A phenylalanine flanked by arginines and a lysine marked the binding site, on a loop of the target, the Latilactobacillus UPF0637 protein LCA_0842. The binder was a 67-residue minibinder. Every structure and binding outcome here came from prediction, with nothing measured experimentally.

Target sequence: MFTRADFEIFDDPTLKGRLNKIYTELDPKFEVFGAQLQNELAVATNREFTLHIAKHLRRFKNPPMNTWMALSESSRGYKMMPHFEVGFGDDRIFVWFALMAEMPDKTDYAPLLASQSEKLLSDFTDYDLSYDHMTKQKFPMSPDNLQLIQDKFAKTKKGEWLLGKVYLKDNPLFDHPEELMADIQTTLLKMVPLYELINAK

Starting binder: MEPREGESEFDFLFRYALENMDEYFAFLAGGPGLAAFGLDPEDDNRTEDEDLAILEAFYDYFEEQQQ

The predicted pose of the binder on its target:
């Protein structure tokens, strides 16, 4: 499945070369794993998720520094609603439950997420937080970091709410691909109850 | 180029762009590409509708170039 060798696609400095490697070497892995997660999410939620795979169709100069798959309840996209992501940067795999800046209804979600702070601190002690999916910056779960993320999401136009895990490529799990894939799946599925709560409105 | 049996519109247009990648990049950079859509080249994959629209525009543009 995902292996440490998969990061070698980022060694290609060219737009065309990197995109071809993404499409032929990594995207097929997203198709297989994404279909598996679609099934697991359907079982866990009784909801139908659509798999979206980043194709980087706007790039004409700079090669992408990240690539990913997303799972959302819409066939039209994912950035305008709560969704799950699994992806690669040049030095990590990232797994996110994400509410992005583009969402028109951030003000409806912010108080719901804030109301869950005690449970988040209890259940996700080993998880990471972020307020910006475009950067490598991540914040380990803590009361101060959770408050920071929630303030960014509630009070700024560009603030985002991301919960998940970052697997740096020196993580020993990359020496055990089956264990890595199982850990990623467990990480994502543990966030399903939170997904269900905020999508109940 | 022709759609394969069972190939979605998106998958066909994506394959068309892949088989003409250099022309596709030139289309985005200088032609009626991203400027016609008001899109940011650093912001990948905002919606399927935007992706499909870009691919359709390239198909129409490049078919015209080959006549």
């Amino acid at each position: 499945m995902f292996t440490r060798a998969d990061f070698e696609i980022f060694d290609d400095p060219t737009l065309k070369g990197r995109l071809n490697k993404i499409y032929t070497e990594l995207d097929p892995k997203f198709e297989v794993f994404g279909a598996q997660l679609q099934n697991e999410l359907a079982v866990a939620t009784n909801r139908e998720f659509t798999l979206h795979i980043a194709k980087h169709l706007r790039r004409f100069k700079n090669p992408p520094m990240n690539t990913w798959m997303a799972l959302s309840e819409s066939s039209r996209g994912y950035k305008m609603m709560p969704h799950f992501e699994v992806g690669f940067g040049d030095d990590r795999i990232f797994v996110w439950f994400a509410l992005m800046a583009e969402m028109p209804d951030k003000t409806d979600y912010a108080p719901l997420l804030a109301s869950q702070s005690e449970k988040l601190l209890s259940d996700f002690t080993d998880y990471d937080l972020s307020y910006d999916h475009m950067t490598k910056q991540k914040f380990p779960m803590s009361p101060d970091n959770l408050q920071l993320i929630q303030d960014k999401f509630a009070k700024t136009k560009k603030g985002e709410w991301l919960l998940g895990k970052v697997y740096l490529k020196d993580n020993p799990l990359f020496d055990h691909p089956e264990e890595l894939m199982a850990d990623i799946q467990t990480t994502l599925l543990k966030m399903v109850p939170l997904y269900e709560l905020i999508n109940a409105k | 180029m022709e759609p394969r049996e069972g190939e979605s519109e998106f998958d066909f247009l994506f394959r068309y762009a892949l088989e003409n990648m250099d022309e596709y990049f030139a289309f985005l950079a200088g032609g009626p590409g991203l400027a016609a859509f008001g899109l940011d080249p650093e912001d990948d994959n905002r919606t399927e509708d935007e992706d499909l629209a870009i691919l359709e525009a390239f198909y129409d543009y490049f078919e015209e170039q080959q006549q």

That phenylalanine was target F60. Binder helices 1 and 2 lay against target L15, K16, L19 and Y23 and reached the F60 loop, while an acidic binder loop and helix 4 faced target R58, R59, R76 and K79. Each round was built on and compared with the parent sequence, the best design up to that point.

Round 1 combined Y24L and D44I, and the predicted effect was strongly negative. Binder Y24, in helix 2, had hydrogen-bonded to the backbone of target L57, while D44, in the binder loop, had hydrogen-bonded to target H56 and paired with R59. Neither aliphatic replacement could supply those polar bonds. The mutant could not be placed reliably on the target, and the two effects were not separable.

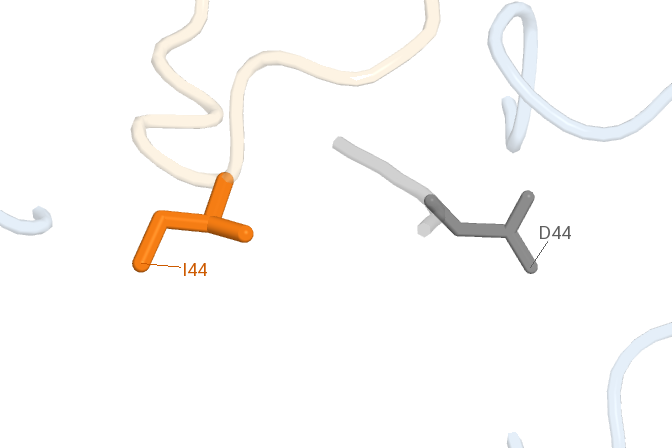
D44I, with the old binder overlaid on the new pose, the old side chain gray and the new one orange; target residues, blue in other close-ups, were too distant to draw. These views use one predicted model apiece and draw its polar contacts as dashes; the text counts only contacts that most of the models share.

In round 2, L39G improved predicted binding. The leucine, in the binder loop, had rested on target R58, whereas glycine only grazed R58 and F60. Binder L34 and P41 lost their contacts, but F37 gained a backbone hydrogen bond to target R58, and binder D40 engaged target F60 and the K61 backbone. Glycine's flexibility may have let the loop settle differently. L39G entered the parent sequence.

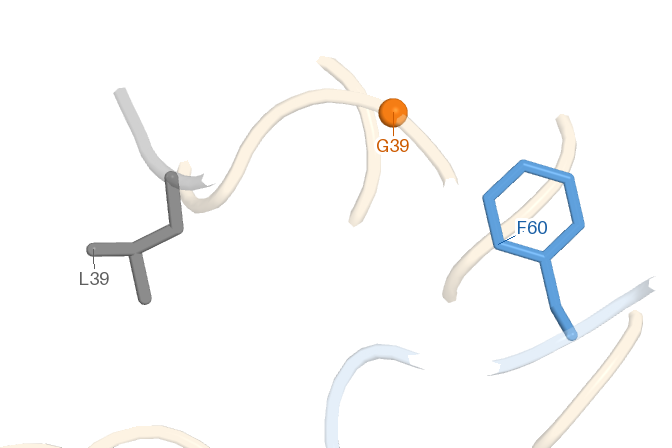
L39G near target F60, with the old binder overlaid on the new pose.

Round 3 tried D49E, which left predicted binding essentially unchanged. The longer acid in helix 4 kept the salt bridge to target R76 and added packing against it, to no evident benefit. It was not retained.

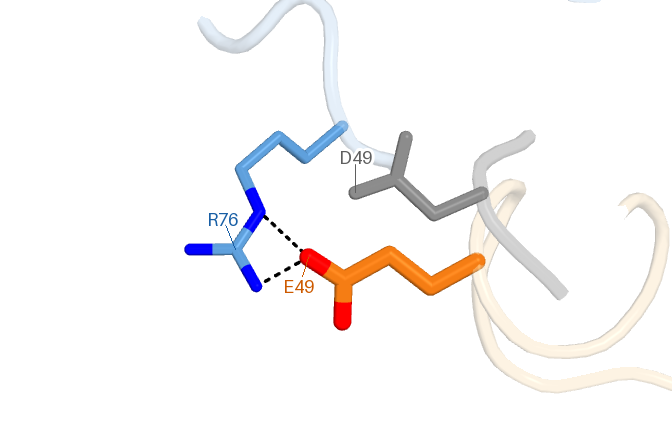
D49E beside target R76.

M21P, F25Y and E48Q, in round 4, were expected to reduce affinity sharply. In helix 2, proline lost the methionine's contacts with target K16 and L19, and tyrosine lost the phenylalanine's contacts with target L15 and L19. Binder Q48 hydrogen-bonded to target H52 instead of the R76 backbone. The loss of hydrophobic packing was a plausible cause, though no single mutation could be blamed.

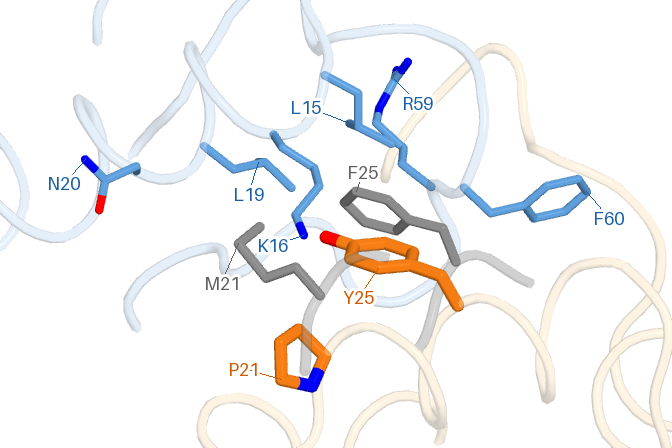
F25Y and M21P with target L15, K16, L19, N20 and F60.

Round 5 paired M21P with G39F, and predicted binding was greatly reduced. Binder P21 touched target K16 but no longer L19, and proline can also distort a helix. Binder F39 reached target F60, while binder F25 and D40 lost it. The bulky ring may have undone the loop arrangement that glycine allowed.

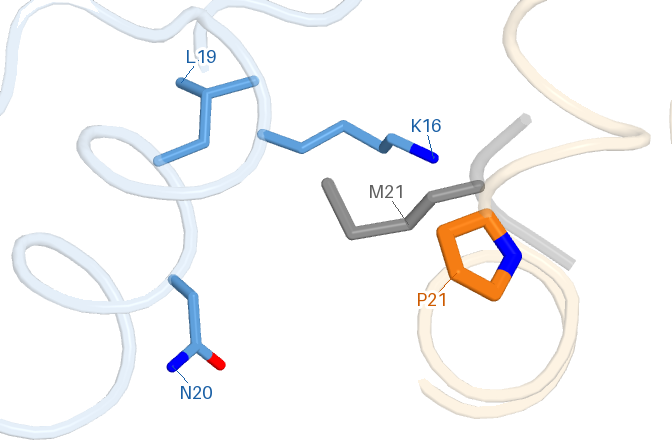
M21P with target K16, L19 and N20.

For L28S and D49T in round 6, the predicted effect was strongly negative. Binder L28, in helix 2, had nestled against target R58 and F60, and the small, polar serine hardly reached that loop. Threonine gave up the salt bridge to target R76. Binder F25 and D40 also came away from target F60, suggesting a wider loosening.

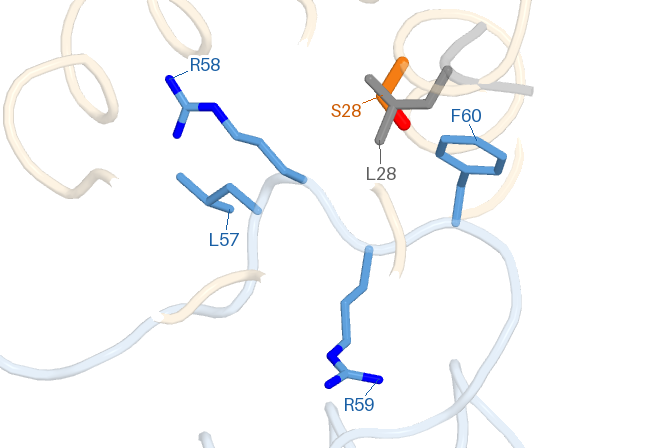
L28S facing target L57, R58, R59 and F60.

Round 7 introduced D22W and F25Y, which were expected to reduce affinity greatly. Tryptophan removed the salt bridge from helix 2 to target K16 and offered little contact in return. Binder Y25 kept target K16 and F60 but lost L15 and L19. Either loss could have contributed.

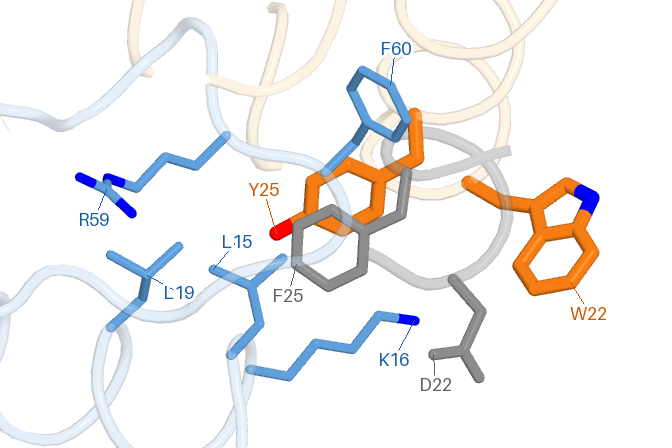
F25Y and D22W with target L15, K16, L19 and F60.

With F25Y and A26D in round 8, predicted binding fell steeply. Binder position 26, in helix 2, had no lasting target contact as either residue. This time tyrosine held target L15, K16 and L19 but lost F60, and binder M21 slipped off target L19.

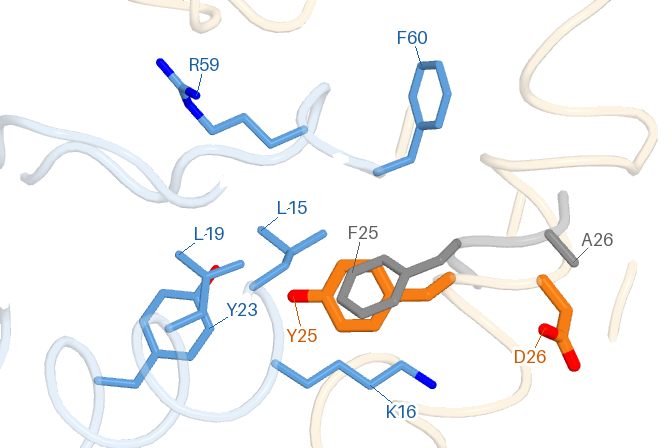
F25Y and A26D with target L15, K16, L19, Y23 and F60.

Round 9 made E42A, D44Y and E48I, and the predicted effect was negative. Binder E42 had made only glancing contact, and I48 preserved the backbone bond to target R76. Binder Y44 lay against target K79, abandoning the aspartate's salt bridge to R59 and contact with W68. Removing three acids probably suited this basic surface poorly.

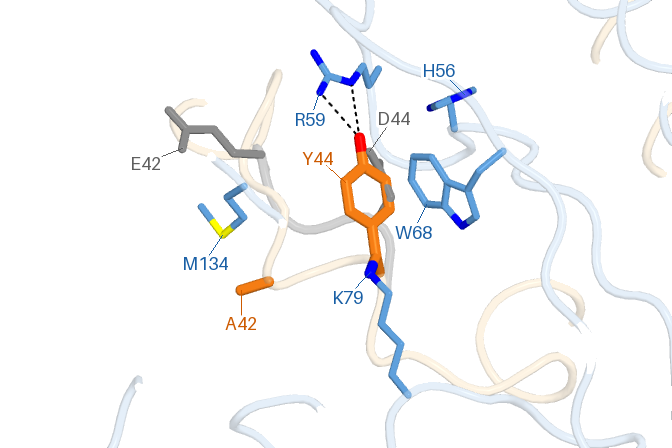
D44Y and E42A with target H56, R59, W68, K79 and M134.

Round 10 tested F25Y alone, and predicted binding was greatly reduced. The ring kept target L15 and K16 but lost L19 and F60, and binder M21 also lost target L19. The added hydroxyl was probably hard to accommodate between the target's helix and loop, since burying a polar group without a partner is costly. This mutation could have sufficed to explain rounds 4, 7 and 8, although that did not show its companions to be harmless.

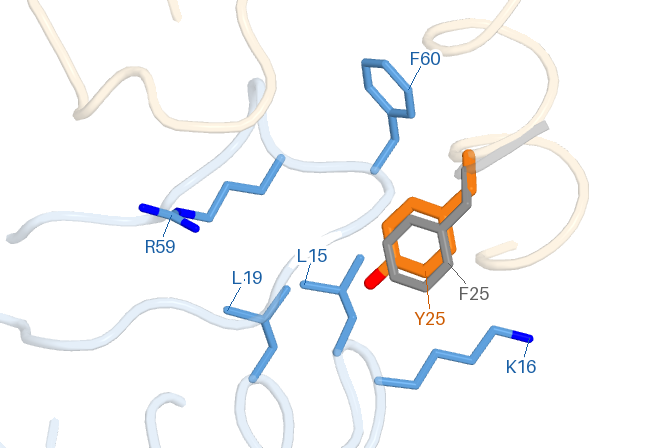
F25Y among target L15, K16, L19, R59 and F60.

Y24I and L28K followed in round 11, with a strongly negative predicted effect. Isoleucine lost the tyrosine's hydrogen bond to the target L57 backbone. Lysine bonded to the backbone of target L57 and R59, but gave up the leucine's packing against R58 and F60. The binder shifted, and its F14, M21 and F25 each lost a hydrophobic contact, for which the new polar bonds apparently did not compensate.

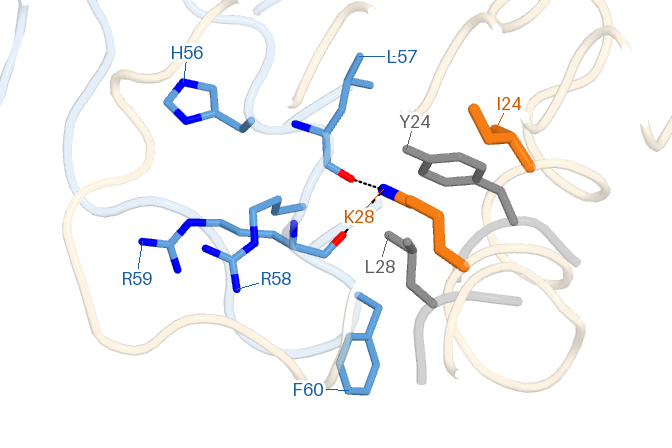
L28K and Y24I along the target loop from H56 to F60.

Round 12 brought A17M and L18R, which together were expected to enhance affinity. In helix 1, methionine brushed target Y23 and L57, where alanine had made no stable contact. Arginine lay against target Y23 as leucine had, and its charged group might suit both an aromatic ring and nearby solvent. Binder E48 lost its backbone bond to target R76, and the contacts did not clearly explain the gain. Both mutations joined L39G in the parent sequence.

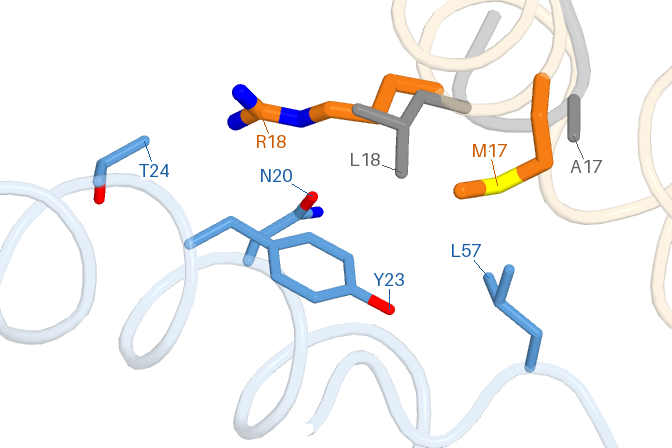
L18R and A17M with target N20, Y23, T24 and L57.

A29S, in round 13, had a roughly neutral predicted effect. Serine touched target F60 from helix 2 as alanine had, and binder L34 regained contact with that ring. A small polar residue seemed tolerable here, but the parent sequence kept alanine.

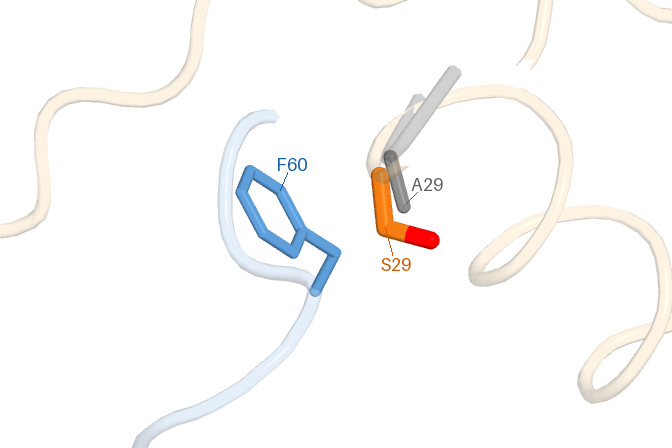
A29S beside target F60.

Round 14 combined F14T, D43R and N45Q, and predicted binding dropped sharply. Binder F14, in helix 1, had spanned target Y23, K55 and L57, and threonine held none of them. In the binder loop, Q45 largely lost contact with target K79, while R43 formed salt bridges to target D132 and E160. The missing aromatic ring was a likely cause, although it was not tested alone.

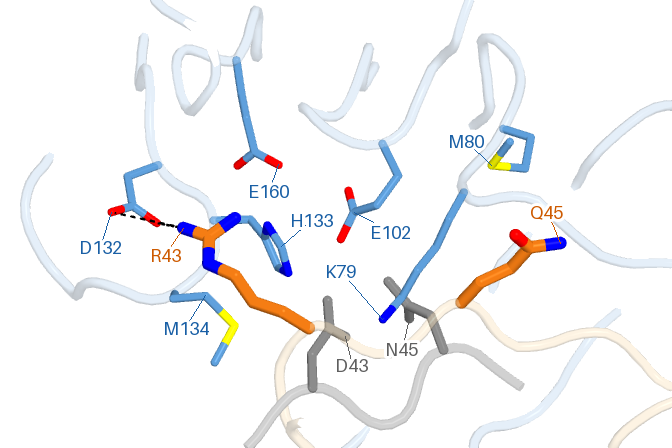
D43R and N45Q with target K79, E102, D132, M134 and E160.

After N45S, E48P and D51Q in round 15, predicted binding was about the same. Binder position 45 moved from target K79 to Y78. In helix 4, proline leaned on target R76, which the glutamate had only skimmed, and glutamine kept the aspartate's contact with target L57. These positions appeared fairly accommodating, and the parent sequence stayed as it was.

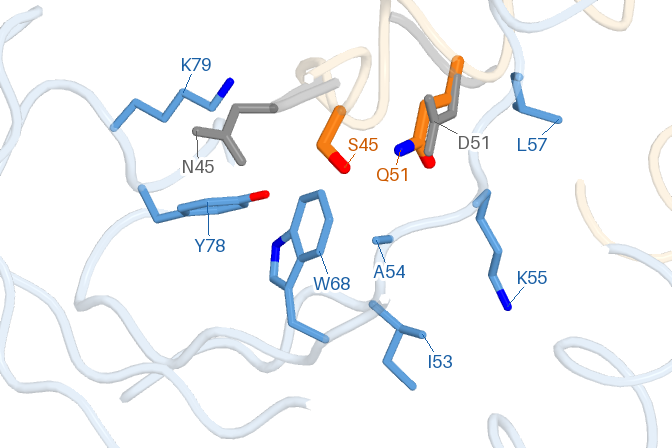
N45S and D51Q with target K55, L57, W68, Y78 and K79.

Round 16 tried F14L, L28V and F37Y, which were expected to reduce affinity. Binder L14 retained target Y23 and K55 but lost L57. Binder V28 still met target R58 and F60, and Y37, in helix 3, kept the backbone bond to target R58. Leucine's shorter reach at position 14 offered one explanation, though the smaller valine may also have fitted less snugly.

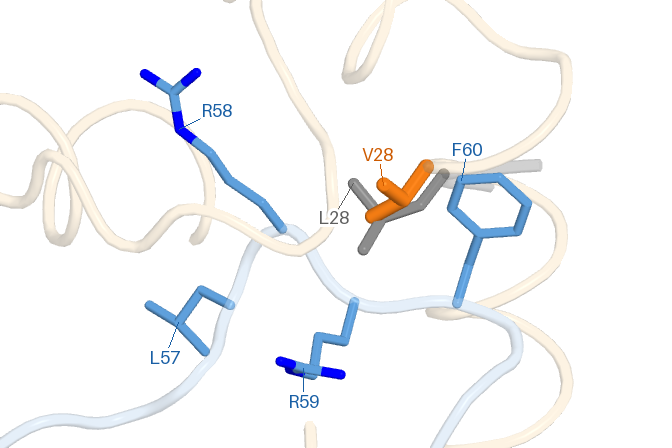
L28V facing target L57, R58, R59 and F60.

In round 17, F37R, R46L and D51Q had a positive predicted effect. Binder R37 kept the backbone bond to target R58 and added contact with F60. In the binder loop, L46 preserved packing against target R58 while removing a positive charge beside it, which plausibly relieved repulsion. Binder Q51 still touched target L57, and binder P41 and E42 gained contacts among target R59, F60 and N62. All three mutations entered the parent sequence, their individual shares unknown.

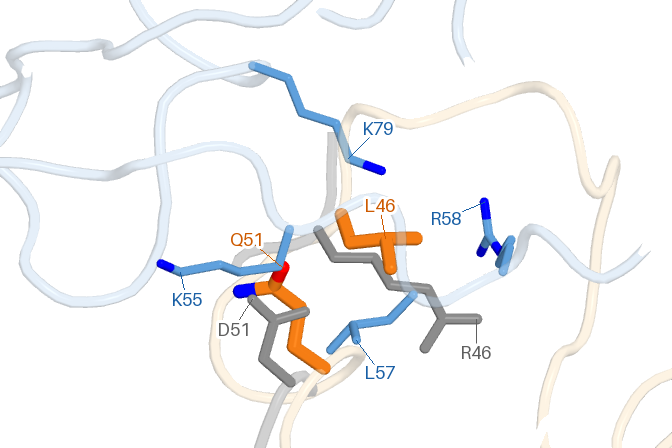
R46L and D51Q with target K55, L57, R58 and K79.

Round 18 made F14T, R37F and E48T, and predicted binding was greatly reduced. Binder T14 again lost target Y23, K55 and L57, and binder F37 lost both the bond to target R58 and the contact with F60. Binder T48 kept the hydrogen bonds to target H52 and R76, making the other two mutations the likelier causes.

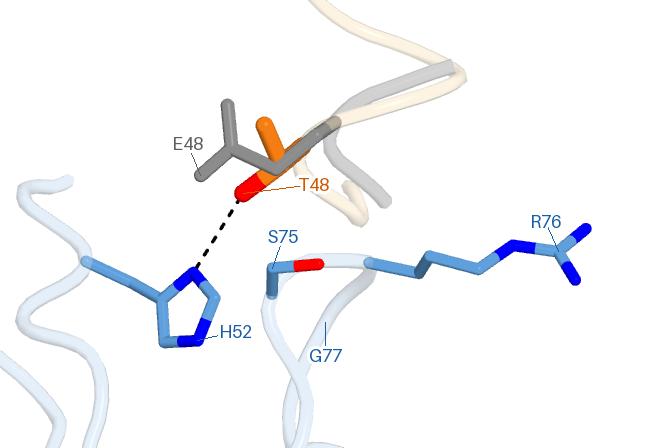
E48T with target H52, S75, R76 and G77.

The best design was the one from round 17, carrying A17M, L18R, F37R, L39G, R46L and D51Q. Its predicted binding was greatly improved over the start, and its interface was modelled with confidence.

Final binder: MEPREGESEFDFLFRYMRENMDEYFAFLAGGPGLAARGGDPEDDNLTEDEQLAILEAFYDYFEEQQQ

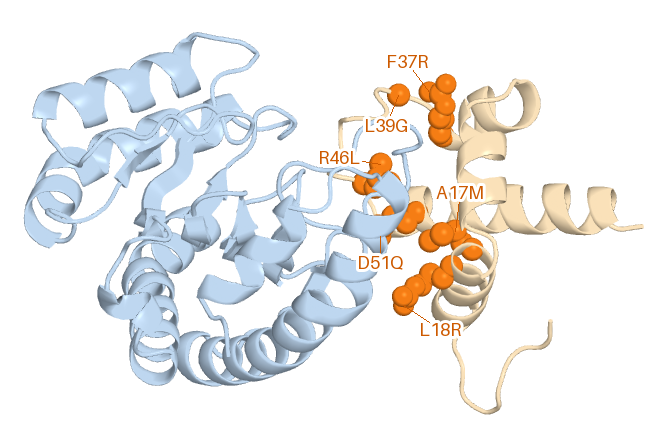
The final complex, with the target pale blue, the binder pale orange and side chains that differ from the start as orange spheres.

Overall, the predictions favored a hydrophobic binder face joining the target's helix to its F60 loop. Binder F14 covered target Y23 and L57, binder M21 and F25 covered the patch around target L19, and binder L28 met target R58 and F60. The evidence was clearest for phenylalanine at position 25, where even tyrosine was strongly disfavored; the other assignments rested on combined mutations. Around that face, the favored designs kept binder Y24 for its hydrogen bond to the target backbone, and acids at binder positions 22, 44 and 49 opposite target K16, R59 and R76.

The predictions also favored glycine at binder position 39 and, as groups, M17 with R18, and R37 with Q51 and an uncharged L46 beside target R58. Binder positions 29, 45 and 48 tolerated some variation. The changes to avoid, judging by the disfavored designs, were a hydroxyl on the ring at 25, smaller side chains at 14, proline at 21, aliphatic residues at 24, small or charged residues at 28, and loss of the acids paired with the target's basic side chains.